Designing a minibinder against thiamine-phosphate kinase

This site poses a problem of mixed chemistry. Alanine-rich helices lie beside strands bearing leucine, valine and isoleucine, with charged residues among them. A binder must cover nonpolar surface without stranding polar groups. The target is thiamine-phosphate kinase from Actinomycetes, possibly just one domain of it, and the binder has 63 residues.

Target sequence: MSIAEDSGPRGRRPATVADLTEEGLLAAFAPLLPRSRRELVGNGDDCAVLTAPDGRYCVSTDVLVQGHHFSIAWSSAQEIGARAAAQNLADIAAMGARPVALVVSLVLPRATPLAWVRDLARGLGRTCEQAGAGVVGGDLSAGESLMIAVAVHGDLEDRPPVLRSGARPGDLLVHIGTLGRSAAGLALLDAGI

Starting binder: MSDSDEVEVIIIVNRDDGEVNAIIILLLGSIVTRIDYEVDEETGERYLDVTVNIREYRVNLDA

Predicted starting complex, target first:
């Protein structure tokens, strides 16, 4: 009955998606994910309920597909999970918003190891935690290819959104980078349009 | 090192009023959670305070 909670009975093969119900997969995946500080109603209902303190929020979505956006031969599950979160978090940051909540949908081949699914959740969850965002919902489905779809919500905190065409001559370019372990830098943007 | 603190972000800001006019994420692991413009009321020096991957950076915009 509770075979899915261990490395498999009698030490045979590692458990896979095929060995679990959707509920069992959710029980393995969801506990590794942080909650959102904005949720009024969290996971376990038909939808999450979030506050929008200034009556607005940013929303964005992105998809990662095995063979198109990543390869499991070259990336660990944790790296792929972190990337799925980071792509969506970057869109929110680029708008000048604070990330709040994600909704994550997975398509999982039946042969996917359960350990891989847990590691995916760890990478996704750690990246969300670093951003102060939580995962408030999602879905799991069986399919042919591994696919990760993420929708993200962000809070503008009473600020105007940052628009991609906003840079002007005379603006400063602030670079924050650890290339060669250097600290933040400053340059004048003289974009002479 | 094997820690995951590599970041690379560009922020375009107006030097006079601190308006952020563009944010460019150059390395996807760069998680930006705060950008604040500060003016020291005594010296008039202007700063940008940025949090990326839980690390805080302060950039003197008058340097």
């Amino acid at each position: 009955m509770s075979i899915a909670e261990d490395s498999g009975p009698r030490g045979r093969r590692p458990a896979t998606v095929a060995d679990l119900t959707e509920e069992g997969l959710l029980a393995a995946f969801a506990p590794l994910l942080p909650r959102s500080r904005r949720e009024l109603v969290g996971n376990g209902d038909d939808c999450a309920v979030l506050t929008a303190p200034d009556g607005r929020y940013c929303v964005s979505t992105d998809v990662l597909v095995q063979g198109h956006h990543f390869s499991i031969a070259w990336s660990s599950a944790q790296e792929i999970g972190a990337r799925a979160a980071a792509q969506n978090l970057a869109d929110i940051a680029a708008m000048g918003a604070r990330p709040v909540a994600l909704v994550v949908s997975l398509v999982l081949p039946r042969a996917t190891p359960l350990a891989w699914v847990r590691d995916l959740a760890r990478g996704l969850g750690r990246t969300c935690e670093q951003a102060g965002a939580g995962v408030v919902g999602g879905d799991l489905s069986a399919g042919e290819s591994l696919m990760i779809a993420v929708a993200v919500h962000g809070d503008l905190e009473d600020r105007p959104p940052v628009l991609r065409s906003g840079a002007r001559p005379g603006d400063l370019l602030v670079h924050i980078g650890t290339l060669g372990r250097s600290a933040a830098g400053l340059a004048l943007l003289d974009a002479g349009i | 090192m094997s820690d995951s603190d590599e970041v690379e972000v560009i922020i375009i800001v107006n030097r006079d009023d601190g308006e952020v006019n563009a944010i460019i994420i150059l390395l996807l692991g760069s998680i930006v959670t705060r950008i604040d413009y500060e003016v020291d009321e005594e010296t008039g020096e202007r700063y940008l305070d940025v949090t990326v991957n839980i690390r805080e950076y302060r950039v003197n915009l008058d340097a």

Every structure and effect described here is a computer prediction, not a measurement. All replacements are in the binder, and each mutant is made from and compared with the running best, initially the starting binder.

Mutant 1. What follows from changing isoleucine 31 to methionine and valine 59 to alanine? Result: the pair is expected to hurt badly. Loop residue Ile31 originally rests against target Ala86, Leu89 and Ala131, while Val59, in the fifth strand, meets target Val174 and Leu186. The mutant has no reliable predicted placement. Both replacements alter nonpolar contacts, and this comparison cannot separate them.

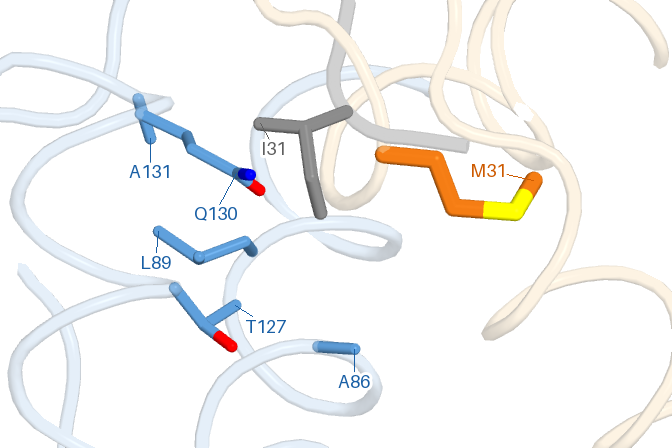
Isoleucine 31 to methionine, overlaid on the earlier pose near target Ala86, Leu89 and Ala131, with the old side chain gray, the new one orange and target residues blue. Dashes in these pictures mark polar contacts in a single prediction; only those that persist from model to model count as bonds in the text.

Mutant 2. How does the binder respond to changing valine 13 to tryptophan? Result: this is expected to hurt severely. Val13, in the first strand, forms a backbone hydrogen bond with target Leu172. With tryptophan, the binder's position becomes uncertain. The large indole ring may be hard to fit where the backbones must approach closely.

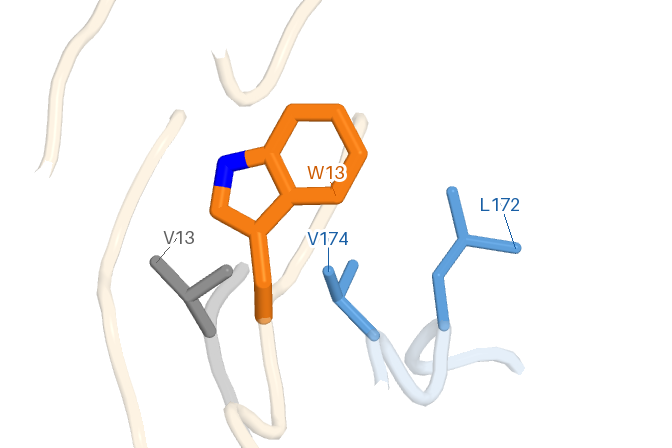
Valine 13 to tryptophan, with target Leu172 and Val174.

Mutant 3. What about valine 59 to alanine alone? Result: it is expected to hurt badly, leaving no dependable pose. Alanine probably falls short of target Val174 and Leu186, which valine reaches. This replacement suffices to explain mutant 1, so the effect of the binder's Met31 remains unknown.

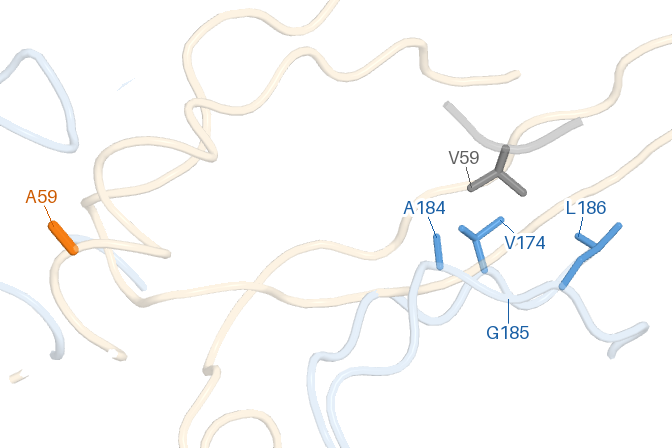
Valine 59 to alanine, overlaid on the earlier pose near target Val174 and Leu186.

Mutant 4. What comes of changing glutamate 8 to tyrosine in the first strand? Result: little difference is expected, and the running best stays. Glu8 touches and hydrogen-bonds to target His175, whereas tyrosine lies against target Gly177 and Thr178. Binder Asn14 also gains a hydrogen bond to target Asp171, and binder Thr33 a backbone hydrogen bond to target Arg98. These gains may offset the loss.

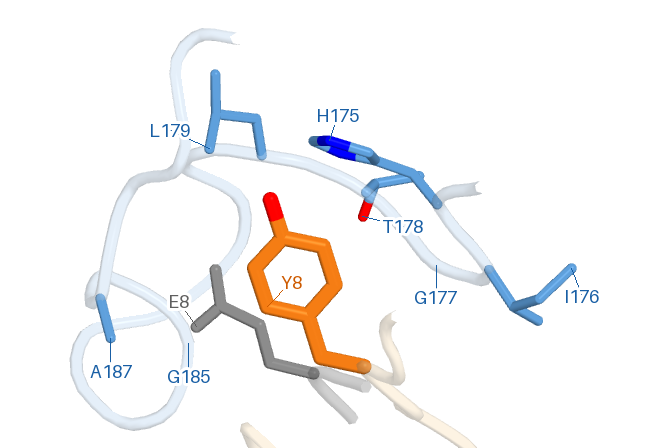
Glutamate 8 to tyrosine, with target His175, Gly177 and Thr178.

Mutant 5. What happens on changing asparagine 21 to methionine and valine 50 to serine? Result: together they are expected to hurt greatly. Asn21, in the second strand, touches target Gly166 and hydrogen-bonds to target Asp171. Val50, in the fourth, covers target Ile176. The mutant cannot be placed with confidence. Methionine cannot donate that hydrogen bond and serine offers little nonpolar surface, so either could be responsible.

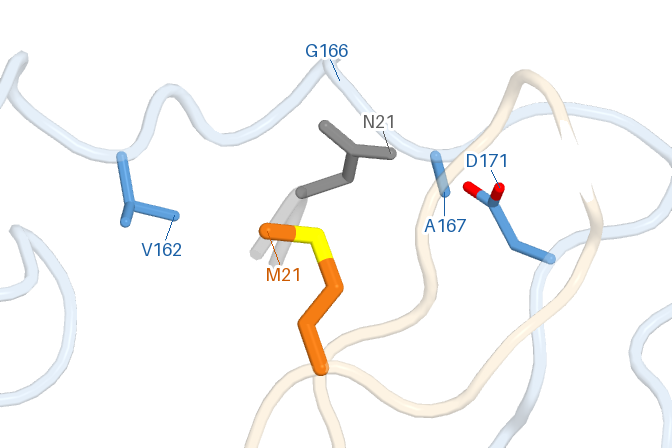
Asparagine 21 to methionine, overlaid on the earlier pose near target Gly166 and Asp171.

Mutant 6. How does changing asparagine 14 to leucine play out? Result: it is expected to hurt. Loop residue Asn14 only grazes target Asp171, yet the mutant lacks a trustworthy pose. So faint a contact explains little, though a polar side chain may suit this charged neighbourhood better.

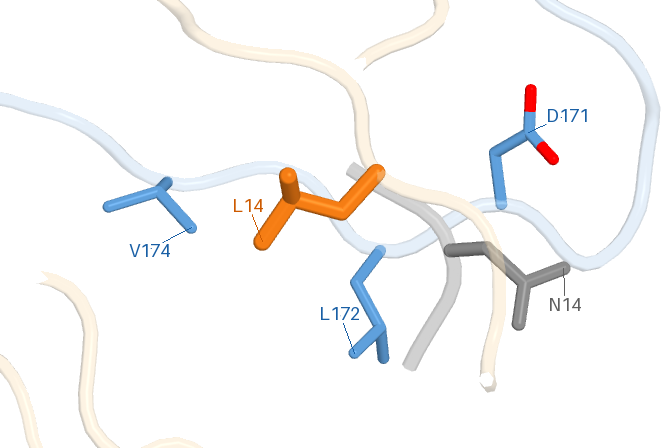
Asparagine 14 to leucine, with target Asp171 and Leu172.

Mutant 7. What is the effect of changing methionine 1 to leucine and glutamate 6 to leucine? Result: the pair is expected to help, and both replacements enter the running best. In this opening loop, position 1 makes no lasting target contact and position 6 only brushes target Thr178, before and after. Binder Asn21 gains a backbone hydrogen bond with target Ala167, but the replaced residues' own contacts do not explain the improvement.

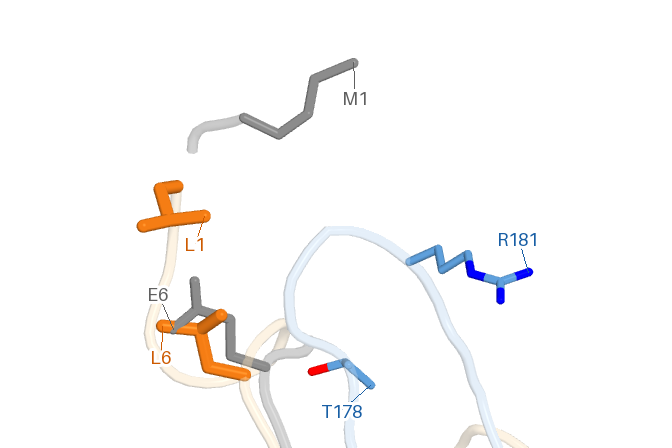
Methionine 1 to leucine and glutamate 6 to leucine, with target Thr178 and Arg181.

Mutant 8. What does changing alanine 22 to glutamine do in the second strand? Result: it is expected to help and is carried forward. Alanine scarcely reaches target Val162. Glutamine hydrogen-bonds to the backbone of target Arg164 and lies against target Ala167, so its length and amide tip seem to suit this loop. Binder Asp36 regains a salt bridge with target Arg159 seen in the starting design. Binder Asn21 loses its new backbone bond, and binder Leu28 loses contact with target Arg83.

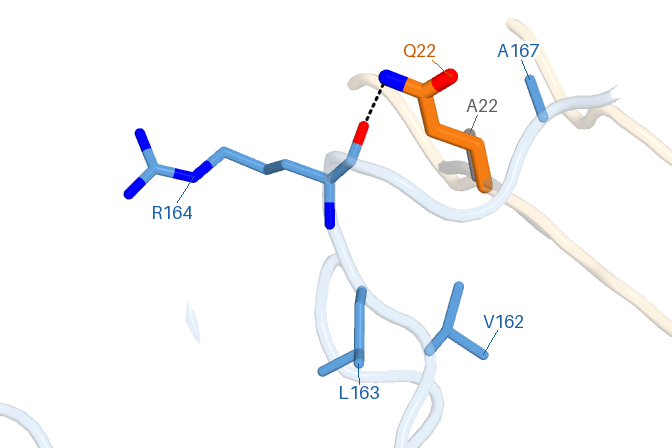
Alanine 22 to glutamine, with target Val162, Arg164 and Ala167.

Mutant 9. How does the design fare on changing glutamate 8 to leucine and valine 52 to phenylalanine? Result: the combination is expected to hurt severely, with no credible placement. Beforehand, Glu8 hydrogen-bonds to target His175, and Val52, in the fourth strand, just touches target Ile176. Mutant 4 tolerates losing that bond, so crowding by phenylalanine is plausible, but leucine may also lack tyrosine's compensating contacts.

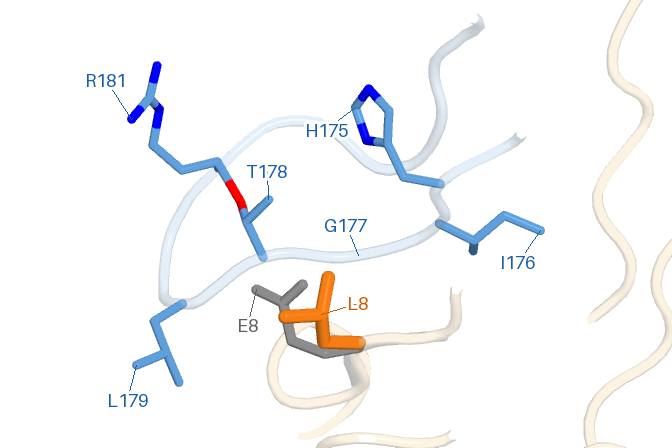
Glutamate 8 to leucine, with target His175, Gly177 and Thr178.

Mutant 10. What follows from changing serine 2 to phenylalanine and asparagine 14 to aspartate? Result: these are expected to help, and the running best takes both. Serine has no steady partner, while phenylalanine settles against Ala82, Arg83 and Ala86 on a target helix. Where asparagine grazes target Asp171, aspartate forms a salt bridge with target Arg168, although it sits near the like charge of Asp171. Binder Val7 and Ile12 lose contact with target Gly177 and Leu173, respectively. The ring, the salt bridge or both could supply the gain.

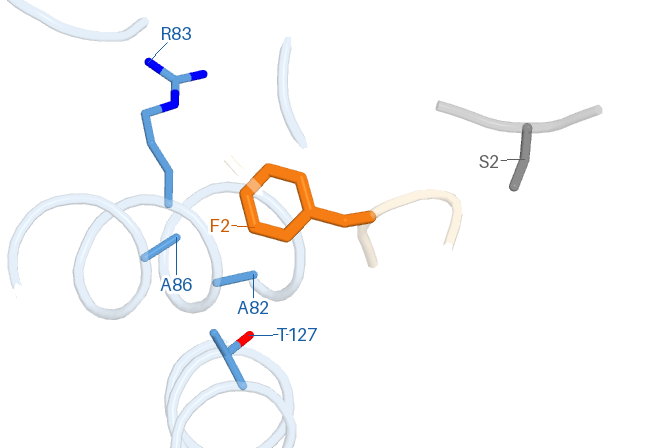
Serine 2 to phenylalanine, with the old binder overlaid on the new pose near target Ala82, Arg83 and Ala86.

Mutant 11. What happens on changing isoleucine 23 to phenylalanine? Result: this is expected to hurt greatly. Ile23, in the second strand, fits against target Ala94 and Val162, and the mutant has no convincing pose. Both side chains are nonpolar, which suggests that the ring's size or flat shape is the difficulty.

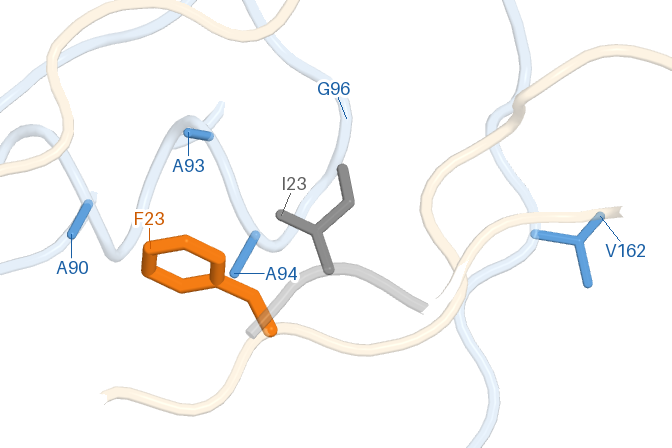
Isoleucine 23 to phenylalanine, with target Ala93, Ala94 and Val162.

Mutant 12. What comes of changing isoleucine 10 to valine and leucine 28 to glutamine? Result: the pair is expected to hurt. In the first strand, valine keeps isoleucine's contact with target Leu173. Loop residue Leu28 spans target Arg83, Ala86 and Gln87, but glutamine retains only Gln87. Binder Asp36 also loses its salt bridge. Reduced helix coverage is a likely cause, though neither replacement is tested alone.

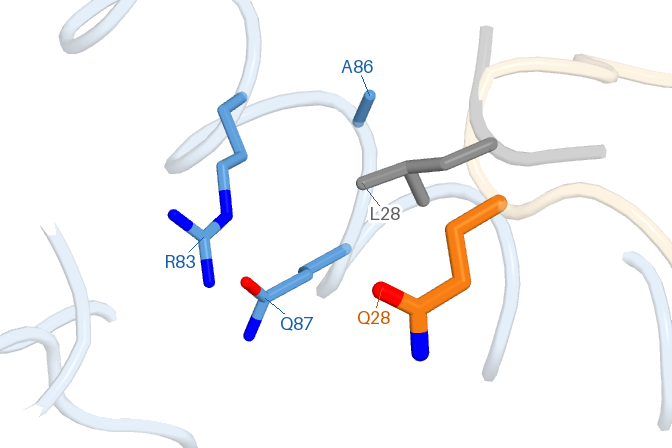
Leucine 28 to glutamine, with target Arg83, Ala86 and Gln87.

Mutant 13. How does the binder respond to changing valine 59 to lysine? Result: it is expected to hurt badly, and the placement is again unreliable. Lysine would bring a charge to target Val174 and Leu186, where valine makes nonpolar contact. Taken with alanine's outcome, this suggests that the position needs both sufficient bulk and nonpolar character.

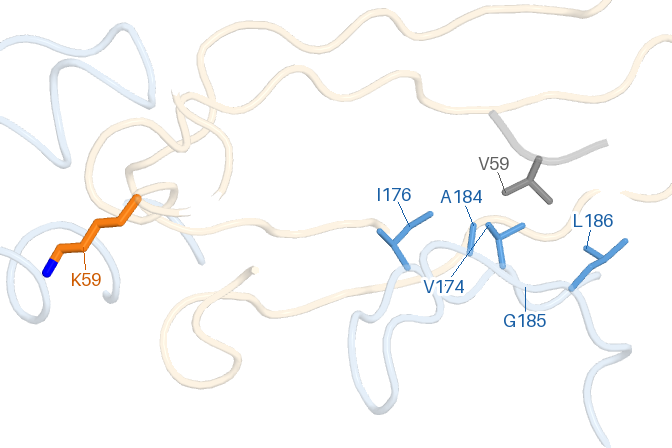
Valine 59 to lysine, overlaid on the earlier pose near target Val174 and Leu186.

Mutant 14. What is the effect of changing aspartate 5 to glycine and valine 13 to phenylalanine? Result: together they are expected to hurt. Loop residue Asp5 makes a backbone hydrogen bond to target Thr178, which glycine only brushes. Phenylalanine keeps valine's backbone bond and contact with target Leu172 and adds target Val174, so a ring smaller than tryptophan's can be accommodated. Binder Ile12, Val52 and Leu61 gain nonpolar contacts, but binder Asp36 loses its salt bridge. A looser loop or strain from the ring might outweigh the gains.

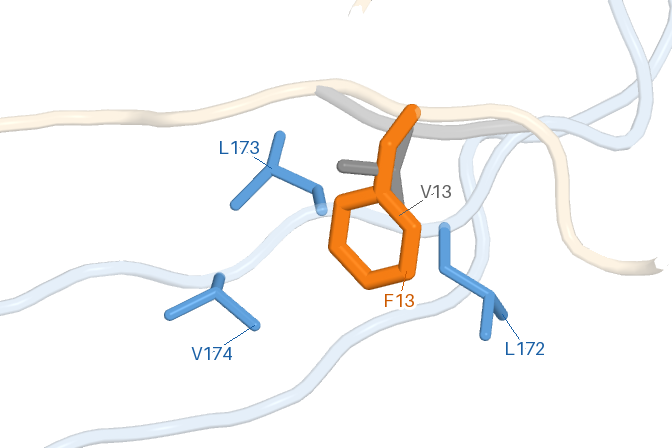
Valine 13 to phenylalanine, with target Leu172 and Val174.

Mutant 15. What does changing isoleucine 25 to threonine do in the second strand? Result: it is expected to be about neutral and is not kept. Isoleucine rests on target Ala90, which the smaller threonine hardly reaches. Binder Gln22 loses its hold on target Arg164 and Ala167, and binder Ile23 leaves target Ala94. Possibly in compensation, binder Phe2 reaches target Thr127, while binder Glu8 touches target Gly177 and hydrogen-bonds to the backbone of target Leu179.

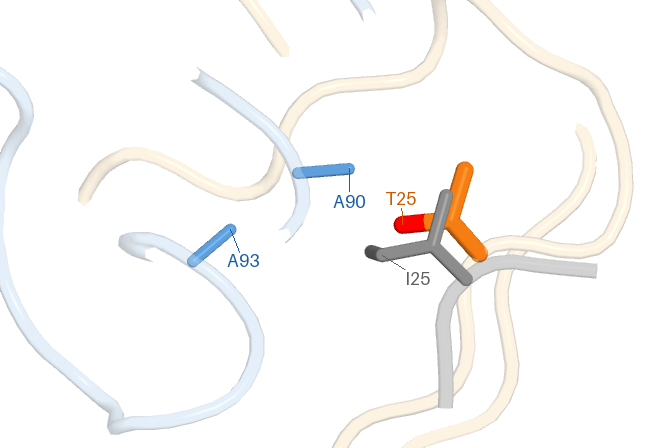
Isoleucine 25 to threonine, with target Ala90 and Ala93.

The best design overall is mutant 10, carrying Leu1, Phe2, Leu6, Asp14 and Gln22. It is predicted to be far better than the start and has a confidently modelled interface.

Final binder: LFDSDLVEVIIIVDRDDGEVNQIIILLLGSIVTRIDYEVDEETGERYLDVTVNIREYRVNLDA

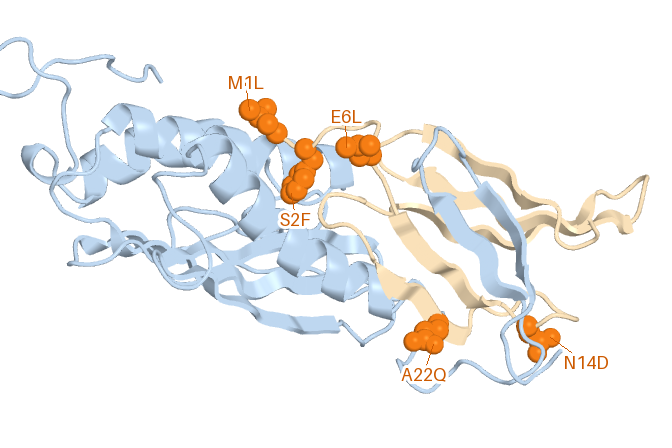
The final complex, with the target pale blue, the binder pale orange and side chains that differ from the start as orange spheres.

For this target, the predictions favor backbone pairing of binder Val7, Val9, Ile11 and Val13 along the target stretch from Leu172 to Thr178. Around that pairing they favor medium-sized aliphatic side chains, most clearly binder Val59 against target Val174 and Leu186, and binder Ile23 against target Ala94 and Val162. Toward the target's loops they favor polar groups, especially binder Gln22 reaching the backbone of target Arg164.

Combined replacements give more tentative support to binder Phe2 and Leu28 on the target helix, Asp14 beside target Arg168, Asn21 beside target Asp171, and Val50 over target Ile176. Binder positions 8 and 25 tolerate tyrosine and threonine, respectively. The predictions argue against alanine or lysine at binder position 59, tryptophan at 13, leucine at 14 and phenylalanine at 23.